User: The target is a phage tail protein from Bacillota, or possibly one domain of it.

Target sequence: MNGIIKGNKHSYRDFNITIAKRDIGIPKKNKITEKIPFSNITYDFSTLYGEQTYNERALSYTFNIIGKSKSDMNIKKANVLAWLMDGGKEEFYDDTIPGVYFLAEVVEASWKENLHDGQLTVKLEAYPFKISSYYEGDISWDELIFELDVLQETKFDINGYKNINLYNNGVNRIIPQIICDSVMEITINNSTYKLNIGENKDNRIYLNKGPNSIMVNGNGNIEFRFRKELL

Starting minibinder sequence: SERKRILREFRKEVEALLKELKEVAAKNGFDPQSIILLPQPDGEVSKQPPNGEPSEEQRRAFEEYIKSFKERMKKVLRKYKRKLDAL

This is the structural model for those sequences.
């Protein structure tokens, strides 16, 4: 099917609207530069404090809205607008881009009307990266396993001490959710952090692109939950 | 559905291969939990820290096994991709 999902509703199944036009933008790099006065020299500070950042991704969708009458069309339009304009950034799925979602918010809408039909165009601002619908460590048993999955363990039993490895096959660093059944200590990126029982999510604890070596001290079970991010 | 049946068979074959890989790793002194497979079929088995001190013979045996494992996985992936494409 060729539609989108926002919240618990699908554009075609729940509103009987179709997509006339789809424009999935590519986010631009956020270049941080400084020009030297009276020269052609520019310093690039884009990665001074870490990895390259990106500007928000632009999305645009034009929907066909058709009614049995102008009154029916306007009711459909109102319902679609109430749906699309509601809330802030949230999970936004496109049927033609399976296995990922955008974190997106509708920020602008316009309407072009004919007799008993019209076209509603919405523009969205989205988090720069597409986010995998699957946690790492899970095996996707659909077509995605052929080309996208890293097969790795993300749950470990710790008896005093263990060195583990996690692989981030995305394009952006990821802050994992870490779940422990006992108090533990991890060392990653040359820093040591204490973890509480239950769920832990700390912006200082992140997985760089590629291999990540982690030292875990404690006794119990630890799980790393993360979703790779793609351009 | 026929697609769902094919995917269930695919999962079964992949799980069997992964189980065998972990067992062979353990027998050759490697930690089964440290095995990382990059995206298949063109990916590599990522380097795993030894689960102990494997002998040079064990290390060579596991490397040779990995070559065979990758070929078998390629065959499984091609088999099921062909079955899915035929639907």
């Amino acid at each position: 099917m060729n539609g989108i999902i926002k919240g618990n509703k699908h554009s075609y199944r729940d509103f009987n609207i179709t997509i006339a036009k789809r424009d999935i933008g590519i986010p631009k790099k956020n270049k941080i530069t400084e020009k030297i006065p009276f020269s052609n020299i520019t310093y690039d500070f884009s990665t001074l404090y870490g990895e390259q950042t990106y500007n928000e991704r632009a999305l645009s969708y034009t929907f066909n809205i058709i009614g049995k009458s102008k009154s029916d069309m306007n009711i459909k339009k109102a319902n679609v607008l109430a749906w699309l304009m509601d809330g802030g950034k949230e999970e936004f799925y496109d049927d033609t881009i399976p296995g990922v979602y955008f974190l997106a918010e509708v920020v602008e809408a316009s309407w072009k009307e004919n007799l008993h039909d019209g076209q509603l165009t919405v523009k969205l601002e989205a988090y720069p990266f597409k986010i995998s619908s699957y946690y790492e460590g899970d095996i996707s048993w659909d077509e995605l396993i052929f080309e996208l999955d890293v097969l790795q363990e993300t749950k470990f039993d710790i008896n005093g001490y263990k060195n583990i490895n996690l692989y981030n096959n995305g394009v952006n660093r990821i802050i994992p959710q870490i779940i422990c059944d006992s108090v533990m200590e991890i060392t990653i990126n040359n820093s040591t952090y204490k973890l509480n029982i239950g769920e832990n999510k700390d912006n200082r604890i992140y997985l760089n692109k590629g291999p990540n070596s982690i030292m875990v001290n404690g006794n119990g079970n630890i799980e790393f939950r993360f979703r790779k991010e793609l351009l | 559905s026929e697609r769902k049946r094919i995917l269930r068979e695919f999962r079964k074959e992949v799980e069997a291969l992964l189980k065998e890989l972990k067992e062979v790793a353990a027998k050759n002194g490697f930690d089964p939990q440290s095995i990382i497979l990059l995206p298949q079929p063109d990916g590599e088995v990522s380097k795993q820290p030894p689960n102990g001190e494997p002998s040079e013979e064990q290390r060579r045996a596991f490397e040779e096994y990995i070559k065979s494992f990758k070929e078998r996985m390629k065959k499984v992936l091609r088999k099921y991709k062909r079955k899915l494409d035929a639907l």

Expert: The structures and binding effects that follow are model predictions, so experiments might show something different.

User: What happens if the binder gets R3H, L38Y and P41F?

Expert: Predicted binding is essentially unchanged, so the starting design remains the parent sequence. It has no reliable placement on the target. In the mutant, binder Y38 in a loop rests on target Y167, F41 in the second strand meets target F146, and H3 in the first helix finds no lasting partner. These aromatic pairings bring no overall gain.

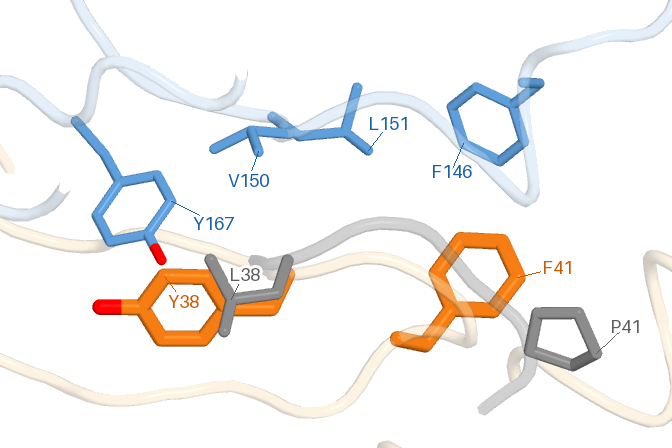
L38Y and P41F near target F146 and Y167, with old side chains gray, new ones orange and target residues blue. In every panel, a dashed line is a polar contact in that particular model; the text counts only contacts that most of the models share.

User: What about L38P and P39R in that loop?

Expert: This mutant is a poorer predicted binder. Moving the proline one position earlier could reshape the loop, but neither sequence docks convincingly, so contacts cannot explain the decline.

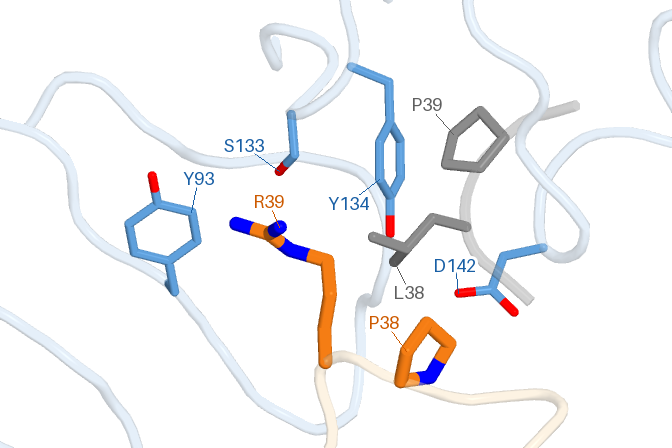
L38P and P39R, with the old binder laid onto the new pose, and target Y93, S133, Y134 and D142.

User: How do A26K and P41L fare?

Expert: The calculation favors them, and this mutant becomes the parent sequence. The binder now has a defined pose, although K26 in its first helix makes no lasting target contact and L41 only grazes target L151. Replacing proline restores a backbone NH and might help the second strand form, but neither substitution can be credited alone.

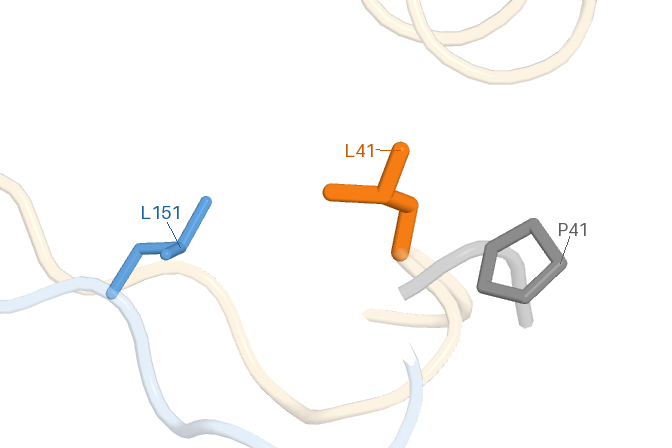
P41L beside target L151, with the old binder laid onto the new pose.

User: And L38V with L41M?

Expert: They are expected to reduce affinity sharply. In the parent sequence, binder L38 lies against target Y167 and L41 brushes target L151, whereas the mutant has no dependable pose. Both replacements are hydrophobic, so shape may matter here: valine is shorter than leucine and branches closer to the backbone.

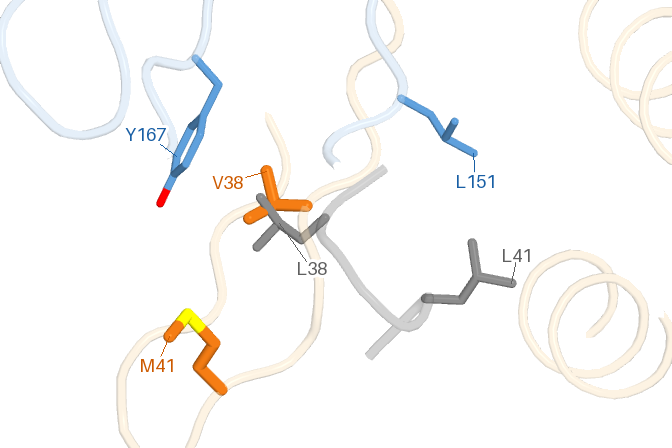
L38V and L41M with target L151 and Y167.

User: What do K22V and P39Y do?

Expert: They make a much poorer predicted binder, with no settled pose. K22, in the binder's first helix, forms a salt bridge with target E153 that valine cannot keep. Binder P39 sits against target L148 and V150, where tyrosine would replace a compact, rigid ring with a bulky side chain.

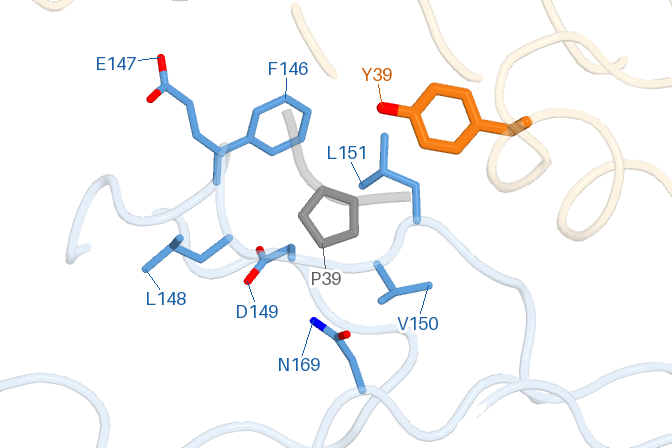
P39Y near target L148 and V150, with the mutant laid onto the parent's pose.

User: Suppose the binder takes R11I, V14F and Q33M.

Expert: That combination is strongly disfavored by the calculation. In the binder's first helix, R11 packs against target W141, and V14 against W141 and F146. Q33, in its first strand, lies on target F156 and hydrogen bonds to D157 and K162. The mutant's placement is uncertain. Methionine gives up the amide behind those bonds, and phenylalanine may crowd the aromatic patch.

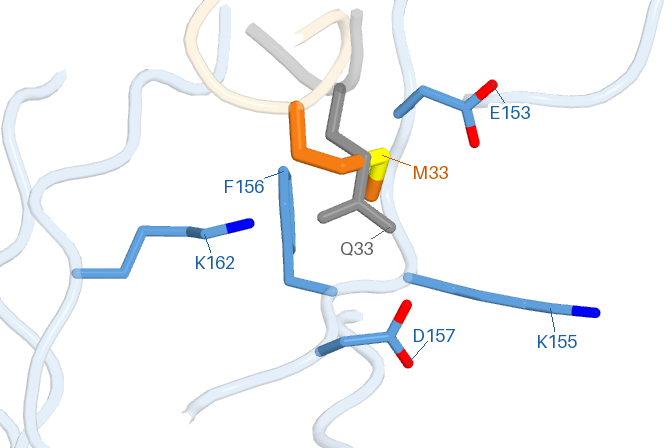
Q33M near target F156, D157 and K162, with the mutant laid onto the parent's pose.

User: What is the effect of D31Y, I36Q and L38W?

Expert: A large drop in affinity is expected, and no clear pose survives. Binder D31, in the first strand, loses the charge that pairs with target K162. Binder I36, which packs against target Q152, N165 and Y167, turns polar, while L38, resting on Y167, grows much bulkier. Any of these could be responsible.

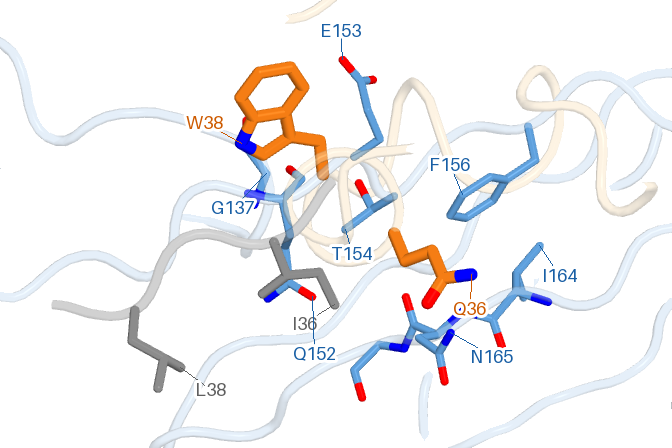
I36Q and L38W near target Q152, N165 and L166, with the mutant laid onto the parent's pose.

User: How about E15S, M73L and K81H in the helices?

Expert: The calculation disfavors this mutant and cannot place it reliably. In the parent sequence, binder E15 leans on target W141, M73 packs against target F146, and K81 just reaches target L144. Each replacement has less reach, which may loosen the helices' cover over this hydrophobic patch.

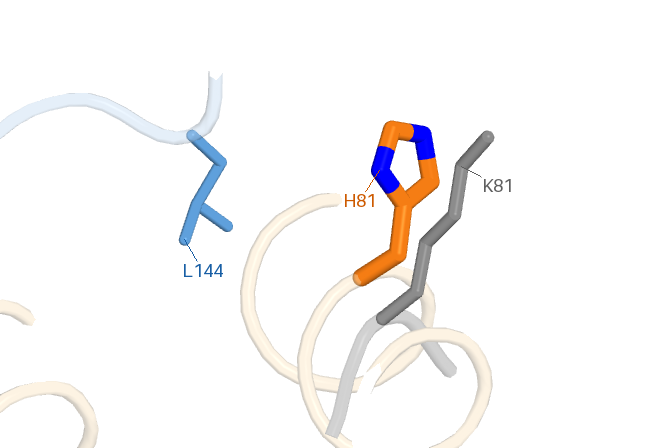
K81H beside target L144.

User: What comes of Q33H, Q48Y and N51V?

Expert: The result is a far poorer predicted binder whose position is unresolved. Binder Q33 hydrogen bonds to target D157 and K162, and Q48, in the second strand, to target N165. Rings may be unable to reproduce the geometry of those flexible amides. Binder N51, in a loop, has no stable target contact to lose.

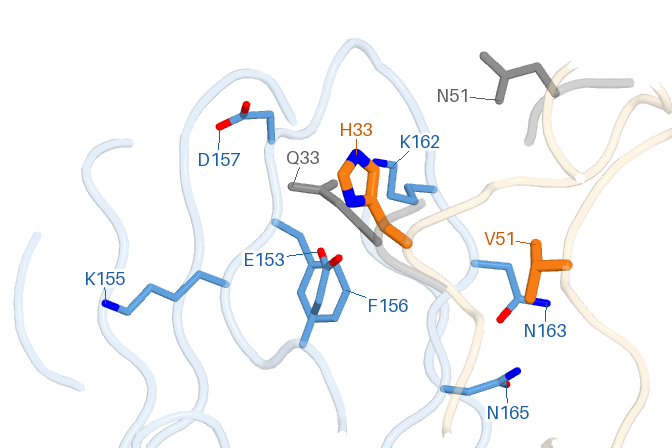
Q33H and N51V with target F156, D157, K162 and N165.

User: And R3L with F10Y, both in the first helix?

Expert: These are expected to reduce affinity, and the docking becomes uncertain. Binder R3 hydrogen bonds to the backbone of target D142, which a leucine side chain cannot do. Binder F10 nestles against target W141 and F146, where an added hydroxyl might be buried without a partner.

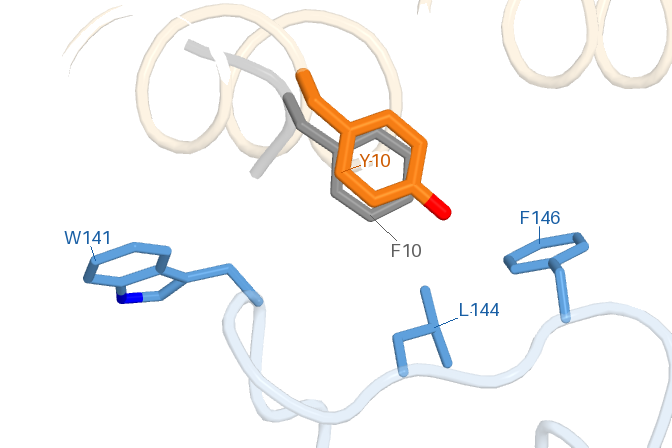
F10Y with target W141, L144 and F146.

User: What if that helix carries F10R, R11I and V14I?

Expert: The mutant is heavily disfavored by the calculation and lacks a trustworthy pose. All three binder positions pack against target W141 in the parent sequence, with F10 and V14 also touching F146. Arginine brings charge into this nonpolar cluster, a plausible cost, though the isoleucines may contribute too.

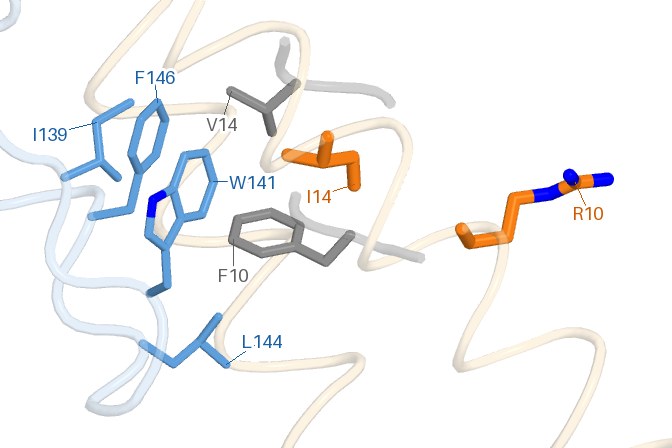
F10R and V14I near target W141 and F146, with the mutant laid onto the parent's pose.

User: How do I36T and S46N turn out?

Expert: They give a much poorer predicted binder that no longer docks clearly. Threonine keeps the branching of binder I36 but offers less nonpolar surface to target Q152, N165 and Y167. Binder S46, in the second strand, touches and hydrogen bonds to target N165, and asparagine may be too long for that arrangement.

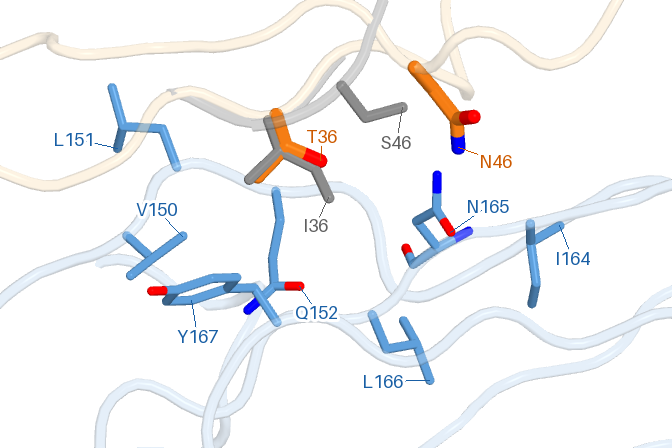
I36T and S46N with target Q152, N165 and Y167.

User: What about K22R and P39R?

Expert: Affinity is expected to fall steeply, with no firm pose left. Arginine could in principle keep the salt bridge from binder K22 to target E153. That casts suspicion on losing binder P39, which fits against target L148 and V150. Every mutant replacing this proline so far fares worse, though each carries another substitution.

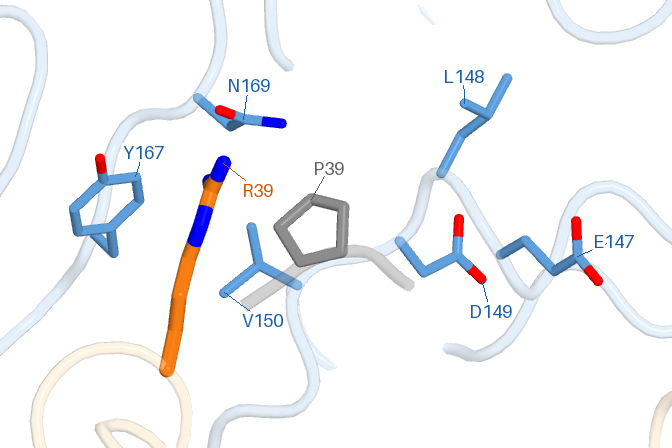
P39R near target L148 and V150, with the mutant laid onto the parent's pose.

User: What happens with Q33K, S46H and N51Y?

Expert: The calculation strongly disfavors them and finds no convincing placement. Binder Q33 hydrogen bonds to target K162, where a lysine would bring like charges together. Histidine may overfill the spot where binder S46 bonds to target N165. Binder N51 has no lasting target contact, so its part is unclear.

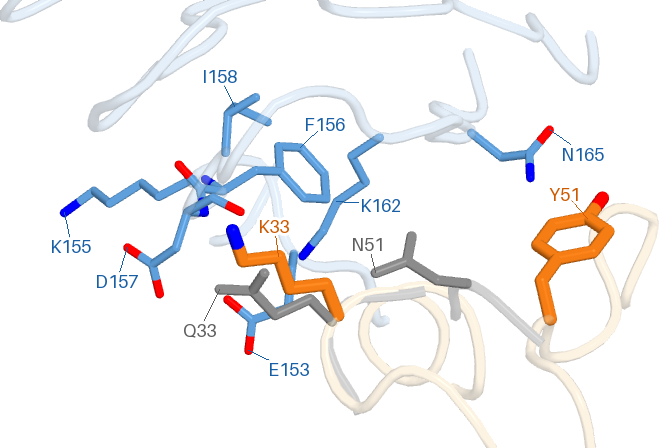
Q33K and N51Y near target D157, K162 and N165, with the mutant laid onto the parent's pose.

User: And Q33Y with I35A, in the first strand?

Expert: This is a far poorer predicted binder, again without a reliable pose. Tyrosine could stack on target F156, but may not preserve the hydrogen bonds of binder Q33 to D157 and K162. Binder I35 only skims target L151, Q152 and E153, although alanine could also weaken the strand itself.

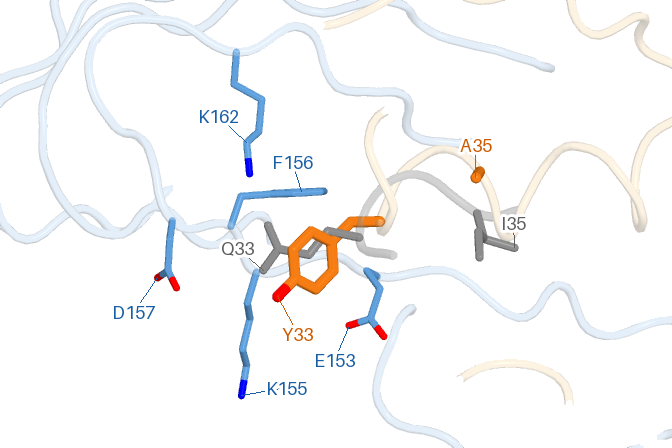
Q33Y and I35A with target E153, F156, D157 and K162.

User: What do D31E and L38M do?

Expert: They are expected to enhance affinity greatly, and this mutant becomes the parent sequence. Binder E31 keeps the salt bridge to target K162 with a longer reach. Where binder L38 rested on target Y167, M38 lies among target L144, F146, D149 and L151, perhaps because its flexible, unbranched chain can mold to that loop.

The pose shifts as well. Binder R3 now hydrogen bonds to the backbone of target L144, and Q33 gives up its bond to target K162 to pack on N165 and bond to its backbone. Binder E15 leaves target W141, and I36 leaves target Q152. The gain belongs to both substitutions together.

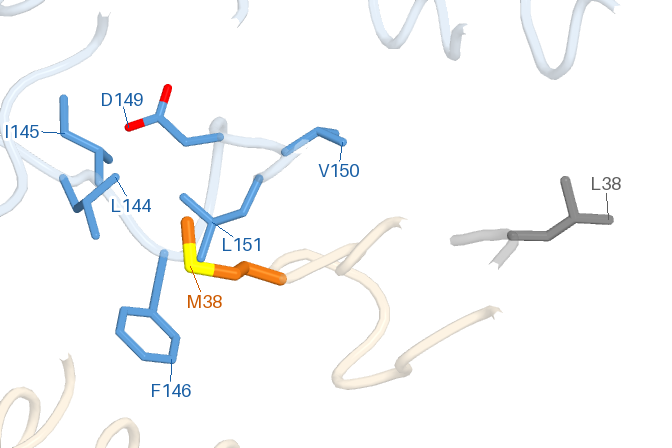
L38M among target L144, F146, D149 and L151, with the old binder laid onto the new pose.

User: How about R11K, G43V and K47Y?

Expert: This mutant is a better predicted binder and takes over as the parent sequence. Binder K11 packs against target W141 as arginine did. Positions 43 and 47 make no lasting target contact before or after, but valine and tyrosine suit strands and may stiffen the binder's second one. That could explain why binder L41 now packs on target F146 and I35 on target L166.

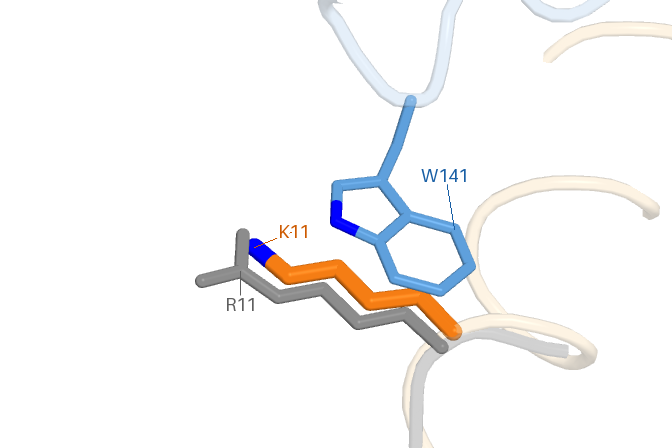
R11K beside target W141.

User: And Q40E with P50A, in the binder's loops?

Expert: The calculation disfavors them, so the parent sequence stays. Binder Q40 lightly touches target Y167 and N169, whereas E40 has no steady partner, nor does position 50 in either form. The cost may be indirect: binder E31 loses its salt bridge to target K162, and Q33 lets go of target N165. New contacts from binder F10 to target L151, and from Q33 to target K162 and the N163 backbone, apparently do not compensate.

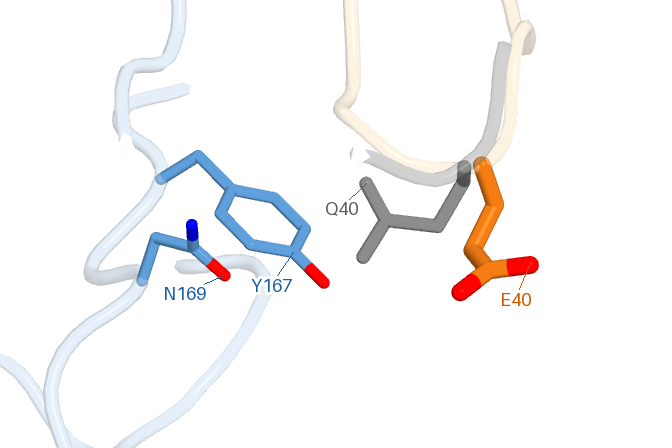
Q40E with target Y167 and N169.

User: Which design is best overall, and what does this target want from a binder?

Expert: The best carries R11K, A26K, D31E, L38M, P41L, G43V and K47Y. It is a far better predicted binder than the start, with a confidently modelled interface.

Final sequence: SERKRILREFKKEVEALLKELKEVAKKNGFEPQSIILMPQLDVEVSYQPPNGEPSEEQRRAFEEYIKSFKERMKKVLRKYKRKLDAL

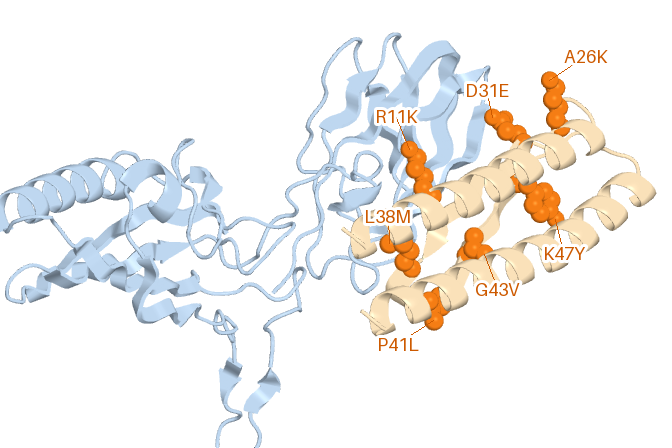
The final complex, with the target pale blue, the binder pale orange and side chains that differ from the start as orange spheres.

The predictions favor nonpolar cover over target W141, L144 and F146. Binder F10, V14 and the long chain of K11 lie on W141, while F10, a flexible M38, L41, L77, Y80 and L84 surround F146. Along the same target loop, binder I36 packs on L151 and pairs with its backbone, and a compact P39 meets E147 and L148. Hydrophobic I35 and L37 of the binder reach target Y167.

Around this core, the predictions favor well-matched polar groups: an acid at binder position 31 for target K162, amides at 33 and 48 and a small hydroxyl at 46 for target N163 and N165, and basic R8 and K81 for target D142 and E147.

They disfavor mutants that replace binder Q33 or P39, put polar side chains at 10 or 36, enlarge 14 or 46, or remove the acid at 31. Because substitutions always come in groups, these preferences for individual positions remain inferences.